Engineer: The starting design is a 67-residue minibinder against a DJ-1 family protein.
The target sequence is: MKVFVILTDGCEEIEAVSPIDILRRAGIDVTTVSITKKKQVKGSHDIIIEADAMFEECDFKKGDMLVIPGGPGTSSYGIHKELIGLLTDYFNKGKWIASICAAPTILGKLGLLKGKKAICYPGMECDLEGAAVEYDSKVVVDGNLITSKGPGTAVDFSLKIVECLLGNDAVKTLKEKMVIG
The binder starts as: QSLAERIKKLQKELSKLSRALMELQGEALKNGATEESERAMRRIERARKRLMKRARRLREELRRANQ

Predicted complex (target, then binder):
Amino acid sequence: MKVFVILTDGCEEIEAVSPIDILRRAGIDVTTVSITKKKQVKGSHDIIIEADAMFEECDFKKGDMLVIPGGPGTSSYGIHKELIGLLTDYFNKGKWIASICAAPTILGKLGLLKGKKAICYPGMECDLEGAAVEYDSKVVVDGNLITSKGPGTAVDFSLKIVECLLGNDAVKTLKEKMVIG
Amino acid sequence: QSLAERIKKLQKELSKLSRALMELQGEALKNGATEESERAMRRIERARKRLMKRARRLREELRRANQ
Repeated sequence: MKVFVILTDGCEEIEAVSPIDILRRAGIDVTTVSITKKKQVKGSHDIIIEADAMFEECDFKKGDMLVIPGGPGTSSYGIHKELIGLLTDYFNKGKWIASICAAPTILGKLGLLKGKKAICYPGMECDLEGAAVEYDSKVVVDGNLITSKGPGTAVDFSLKIVECLLGNDAVKTLKEKMVIG
Repeated sequence: QSLAERIKKLQKELSKLSRALMELQGEALKNGATEESERAMRRIERARKRLMKRARRLREELRRANQ
């Protein structure tokens, strides 16, 4: 399983780092990808994360999942035409898309959430156009779409990704190693 | 107006506030926060909290009415 985690300036660091760390603990092949002009991405709380690759360097045809963290920098996803095309392509091919916080609203604007269960950052649910919003869930899975609320659900979000890709036994092992009760 | 219509209207207003907050946060990341922008963000966050509470109450009320 090959996973790409998308990074942009102003991303939420907890939401970005949690899937990177947790998926790698599970043995998943994770590449972090900057959609900016450089590999160093500055998060919304001033943590610098050096991405593994620039967007233009990646062969996304070999990927199985896109992970889209949220944060105030989420607006840069909507204006990145190649990323938008990639999200649509992954959706149309039945590949996985996992998005958290404000990032699911990008999928909503693309029309990819119509008739799907989904969730996002509290208060932005109207932007999940056509979705059945699951207000009381921390993480929502519908088909190959995984959505979650924000930094406080980032670990739950990452563990759900592992469950979807590798199964529940992998999640049990991770929880023990991570000391999750 | 119906309970469902009231909820929909509140959710639309909440989305406008949430998007405005994100825009201000994004501007602050690019250009630095000012005292004015910080004050505006706090005001929007307070309004968001009030509307989220109202929307949650109305959704619960609608749920009970449909039982």
How does it sit?

Analyst: Every structure and effect on binding here is a computational judgment, not a measurement. The binder uses two helices. Along the first, Leu14 packs against the target's Gly123, and Ser18 hydrogen-bonds to that glycine's backbone. Ser15 hydrogen-bonds to target Asp127, which also forms a salt bridge with binder Arg19, although that arginine lies near the like-charged target Lys109. Further along, binder Met22 meets target Ala102 and Met124, while binder Gln25 and Leu29 rest on target Pro72. From the second helix, Arg48 and Met52 engage target Pro122, and Arg59 lies against target Tyr135.

Engineer: With that as the parent, what happens on changing methionine 52 to phenylalanine and arginine 59 to leucine?

Analyst: Predicted affinity is much lower. These positions cover the target's Pro122 and Tyr135 in the parent, but the variant has no reliable placement, so its contacts are unknown. A rigid ring may fit less easily than flexible methionine, though either substitution could be responsible.

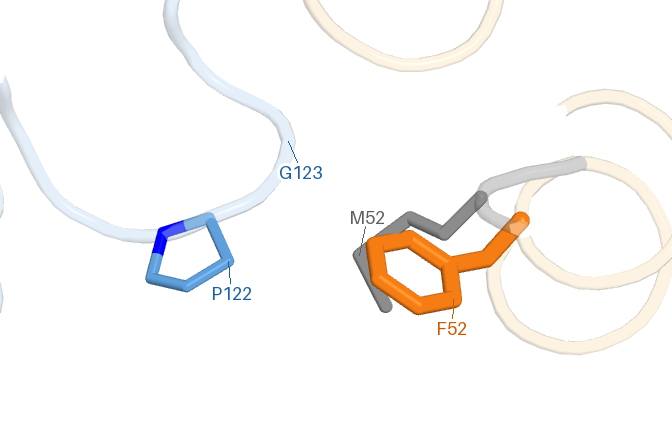
Methionine 52 to phenylalanine beside target Pro122 and Gly123, with the old side chain gray, the new one orange and target residues blue. The close-ups each come from a single predicted structure, whose polar contacts are dashed; the discussion ignores those that don't recur across predictions.

Engineer: How about arginine 19 to leucine, arginine 48 to aspartate and arginine 59 to alanine?

Analyst: The modelled interface deteriorates sharply, leaving no trustworthy arrangement. Leucine cannot form the salt bridge to target Asp127, aspartate cannot donate arginine's hydrogen bond to the target's Pro122 backbone, and alanine offers target Tyr135 little surface. Their separate costs are unknown.

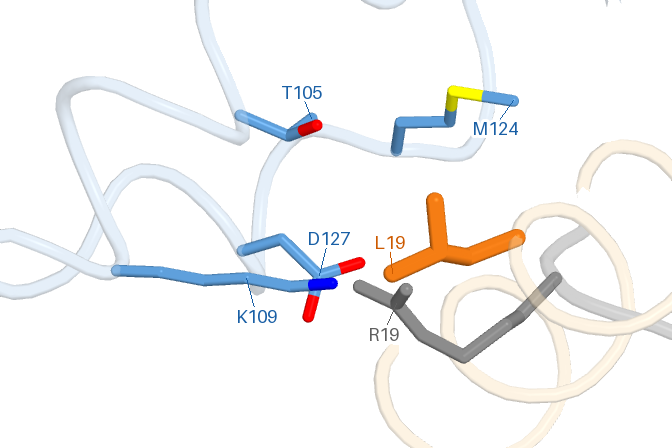
Arginine 19 to leucine near target Thr105, Lys109, Met124 and Asp127.

Engineer: What if arginine 19 to leucine comes with leucine 14 to glutamine?

Analyst: That pair is predicted to weaken binding greatly, and the binder's position becomes uncertain. Leucine removes the charge clash with target Lys109, but offers Asp127 no polar partner. Glutamine, meanwhile, puts a polar group where leucine lay against target Gly123. Both could contribute.

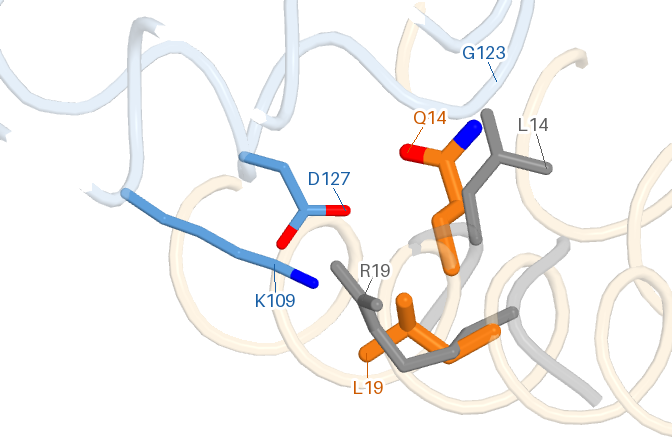
Arginine 19 to leucine and leucine 14 to glutamine, with target Lys109, Gly123 and Asp127.

Engineer: Consider glutamine 25 to aspartate, arginine 59 to histidine and arginine 63 to glutamate.

Analyst: Together they are predicted to be very damaging, with no dependable bound structure. Short, charged aspartate may be a poor cover for target Pro72, and histidine has less reach toward target Tyr135. Binder Arg63 only grazes target Asp136, but glutamate there could introduce repulsion.

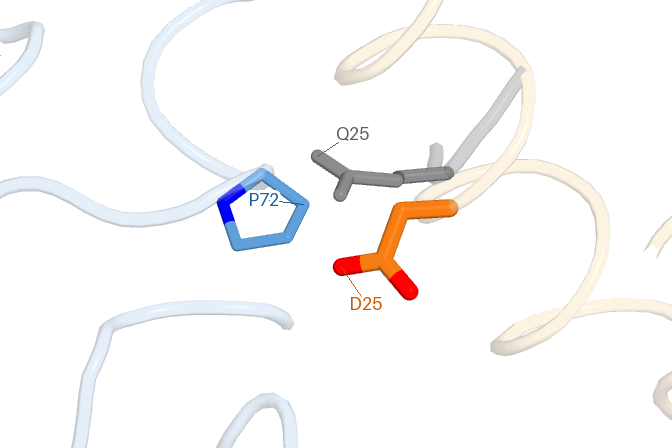
Glutamine 25 to aspartate beside target Pro72.

Engineer: And aromatics, with glutamine 25 to phenylalanine and arginine 59 to tryptophan?

Analyst: Predicted affinity is far lower. The original residues lie against the target's Pro72 and Tyr135, and rings often stack well on proline and tyrosine. Yet no convincing complex emerges, so there are no new contacts to explain the result.

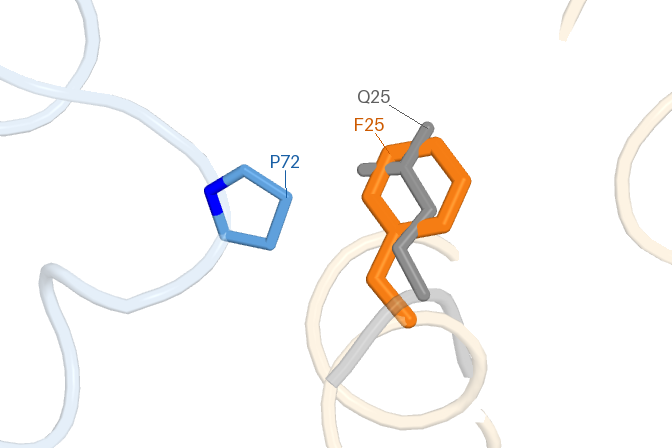
Glutamine 25 to phenylalanine next to target Pro72.

Engineer: What comes of leucine 14 to isoleucine, arginine 48 to asparagine and methionine 52 to valine?

Analyst: They are predicted to diminish binding severely, and the docking is unresolved. All three positions contact the target's Pro122 and Gly123 stretch in the parent. Asparagine and valine shorten the reach, while isoleucine and valine branch near the backbone, which helices tend to disfavor. Fit or helix stability might suffer.

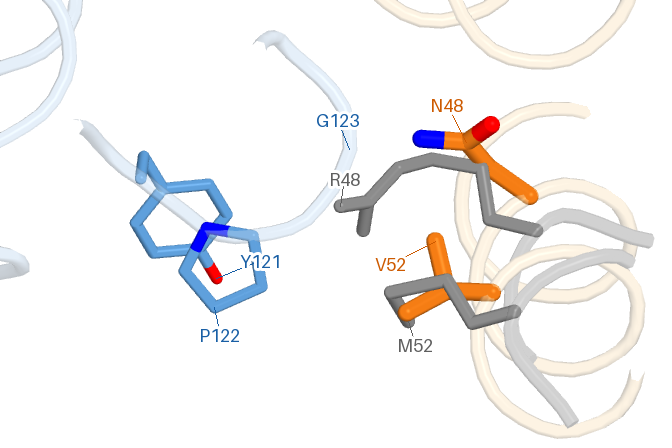
Methionine 52 to valine and arginine 48 to asparagine, near target Tyr121, Pro122 and Gly123.

Engineer: Take glutamine 11 to glutamate, leucine 29 to isoleucine and methionine 52 to glutamate.

Analyst: The modelled interface deteriorates markedly. Binder Glu11 gains a hydrogen bond to target Tyr135, and Ile29 adds target Gly10 to its contacts with Ser44 and Pro72. However, binder Glu52 only brushes target Pro122, and binder Ser18 loses its bond to the target's Gly123 backbone. Replacing nonpolar cover on the proline with a charge is a plausible cost.

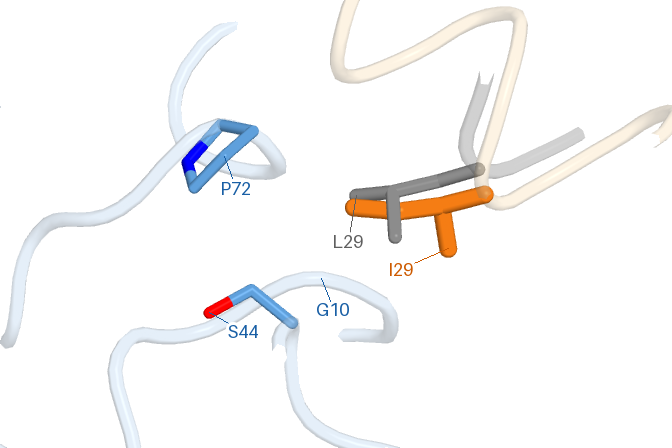
Leucine 29 to isoleucine among target Gly10, Ser44 and Pro72.

Engineer: What about leucine 14 to phenylalanine, methionine 22 to leucine and arginine 63 to lysine?

Analyst: Predicted affinity is again much lower, without a credible binding geometry. Phenylalanine adds bulk over target Gly123, and branched leucine may not follow methionine's path between target Ala102 and Met124. Lysine keeps the charge at the binder's edge. Preserving chemical class evidently offers no guarantee.

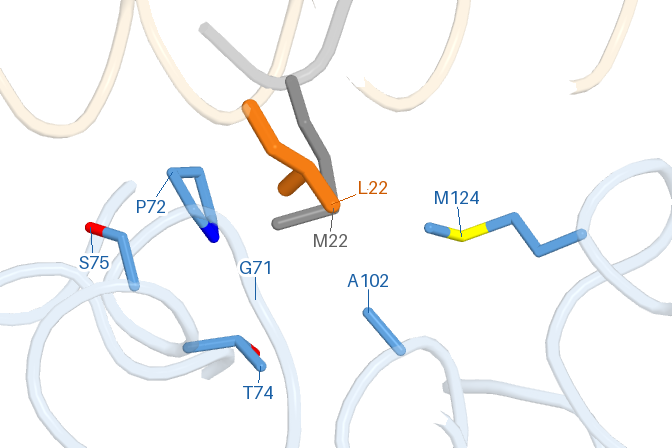
Methionine 22 to leucine, with target Gly71, Pro72, Thr74, Ser75, Ala102 and Met124.

Engineer: Suppose glutamine 11 to glutamate joins arginine 19 to threonine and arginine 59 to methionine.

Analyst: This variant is predicted to weaken binding substantially. Binder Glu11 again hydrogen-bonds to target Tyr135, and Met59 retains packing on that ring. Binder Thr19, though, scarcely reaches target Met124 and Asp127, and the salt bridge is gone. That suggests position 19 needs length, although no substitution is isolated.

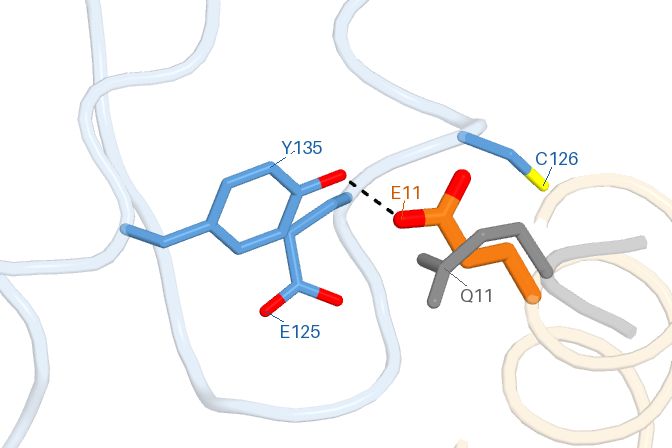
Glutamine 11 to glutamate near target Glu125, Cys126 and Tyr135.

Engineer: How do arginine 19 to serine, arginine 48 to lysine and arginine 59 to alanine fare?

Analyst: They are predicted to be highly damaging, and the binder finds no settled position. Serine and alanine probably fall short of the target's Asp127 and Tyr135. Lysine stays positive, but lacks the broad, flat end that arginine presents to target Pro122.

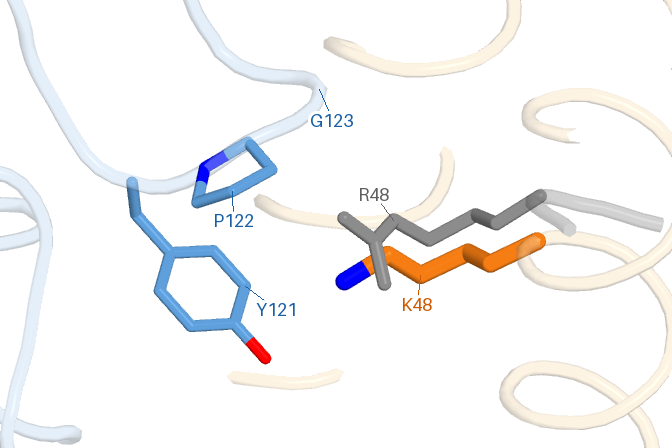
Arginine 48 to lysine beside target Tyr121, Pro122 and Gly123.

Engineer: What of arginine 19 to tryptophan with alanine 55 to aspartate?

Analyst: Predicted affinity is higher, and this becomes the parent. Binder Trp19 packs against target Ala102, Thr105 and Met124 and hydrogen-bonds to Asp127. It plausibly helps by adding nonpolar surface and keeping a polar partner for the aspartate, without a positive charge near target Lys109. Binder Asp55 makes only glancing contact with target Tyr135, so its share is unclear. The gain comes despite binder Ser18 losing its bond to target Gly123, and Leu29 leaving target Pro72.

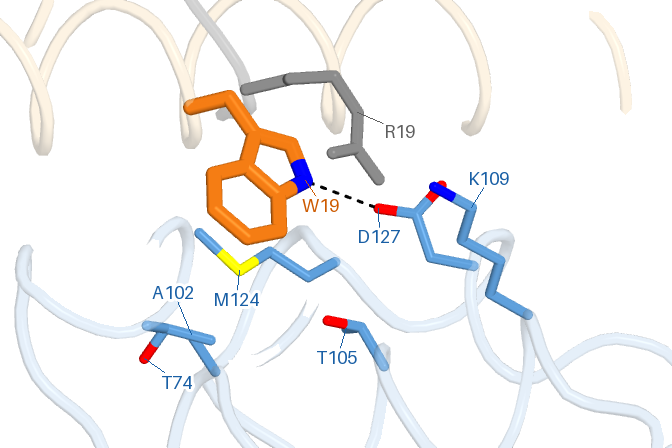
Arginine 19 to tryptophan among target Thr74, Ala102, Thr105, Lys109, Met124 and Asp127.

Engineer: On that parent, what follows from serine 15 to valine, serine 18 to threonine and arginine 59 to valine?

Analyst: The modelled interface deteriorates badly. Binder Ser15 has a side chain that can hydrogen-bond to target Asp127, plus a backbone bond to target Gly123. Valine keeps neither, merely packing on target Met124, Cys126 and Asp127. Binder Thr18 adds target Tyr121 to its Met124 contact, but Val59 lets go of target Tyr135. Binder Gln11 also loses the bond it makes to that tyrosine in this parent, and Trp19 slips off target Thr105. The lost polar contacts probably matter.

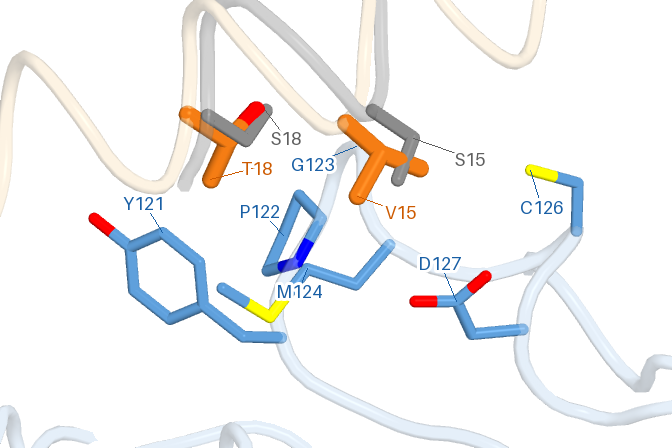
Serine 15 to valine and serine 18 to threonine, with target Tyr121, Pro122, Gly123, Met124, Cys126 and Asp127.

Engineer: And serine 18 to valine, glycine 26 to methionine and leucine 29 to asparagine?

Analyst: The combination is predicted to boost binding, so all three carry forward. Binder Val18 extends the packing from target Met124 to Tyr121 and Gly123. Where glycine hardly met target Pro72, Met26 covers it along with Asp9 and Gly73. Binder Asn29 keeps target Ser44 but drops His45. The added packing seems to outweigh the other contacts lost, from binder Trp19, Met22 and Arg48 to target Thr105, Gly71 and Tyr121 respectively.

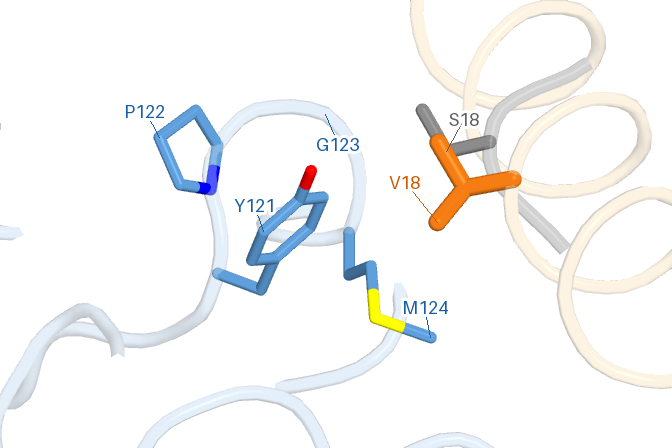
Serine 18 to valine near target Tyr121, Pro122, Gly123 and Met124.

Engineer: What happens with glutamine 11 to phenylalanine and tryptophan 19 to histidine?

Analyst: They are predicted to diminish binding greatly, so the parent stays. Binder Phe11 trades the hydrogen bond to target Tyr135 for packing on Cys126 and Tyr135. Binder His19 keeps both the target Met124 contact and the Asp127 bond, and Asn29 gains a bond to the target's Gly43 backbone. The lost bond or the smaller ring may matter, but the contacts do not account for so large a drop.

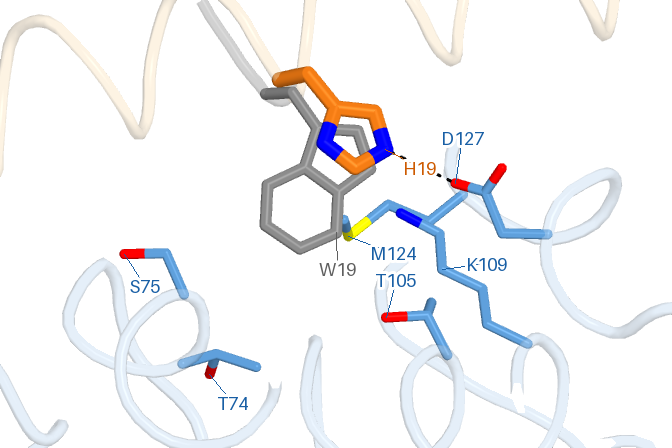
Tryptophan 19 to histidine, with target Thr74, Ser75, Thr105, Lys109, Met124 and Asp127.

Engineer: How about asparagine 29 to leucine and arginine 48 to tyrosine?

Analyst: The modelled interface improves, and both are kept. The restored binder Leu29 spreads from target Ser44 onto Lys42 and Gly43. Binder Arg48 has no persistent contact in this parent, whereas Tyr48 packs against target Tyr121 and Pro122 and hydrogen-bonds to the proline's backbone. A ring bearing a hydroxyl seems to suit that mixed surface. Binder Trp19 also gains target Ser75, while Val18 leaves target Gly123.

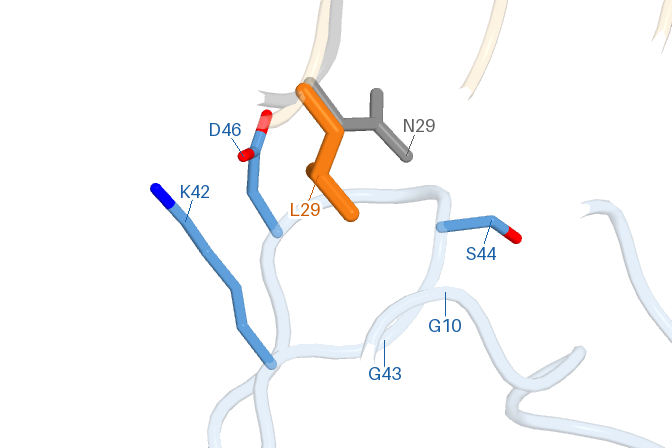
Asparagine 29 to leucine beside target Gly10, Lys42, Gly43, Ser44 and Asp46.

Engineer: Which design is best overall?

Analyst: That last variant, with a confidently modelled interface and far higher predicted affinity than the start. It carries Val18, Trp19, Met26, Tyr48 and Asp55.
Its sequence is: QSLAERIKKLQKELSKLVWALMELQMEALKNGATEESERAMRRIERAYKRLMKRDRRLREELRRANQ

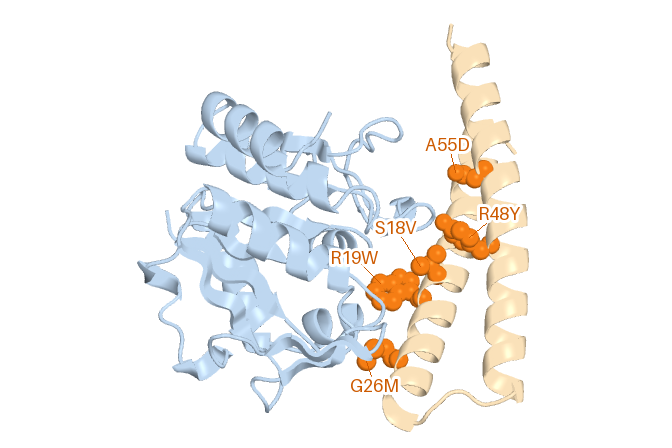
The final complex, with the target pale blue, the binder pale orange and side chains that differ from the start as orange spheres.

Engineer: So what does this target want from a binder?

Analyst: The predictions favor broad packing with well-placed hydrogen bonds. Binder positions 19 and 48 suit large aromatics that can donate a bond, tryptophan to target Asp127 and tyrosine to the target's Pro122 backbone. Small, polar Ser15 and Gln11 serve target Asp127 and Tyr135. Nonpolar binder Leu14, Val18 and Met52 cover the target's stretch from Tyr121 to Met124. Binder Met22, Gln25 and Met26 gather around target Pro72, Leu29 lies on target Lys42 through Ser44, and long Arg59 reaches target Tyr135.

The predictions argue against short side chains at binder positions 19, 48 and 59, acids facing the target's prolines, and trading away the hydrogen bonds at binder positions 11 and 15. Aromatics at 11, 14, 25, 52 or 59 also appear only in variants with lower predicted affinity. Since every variant combines substitutions, each preference for a single position remains an inference.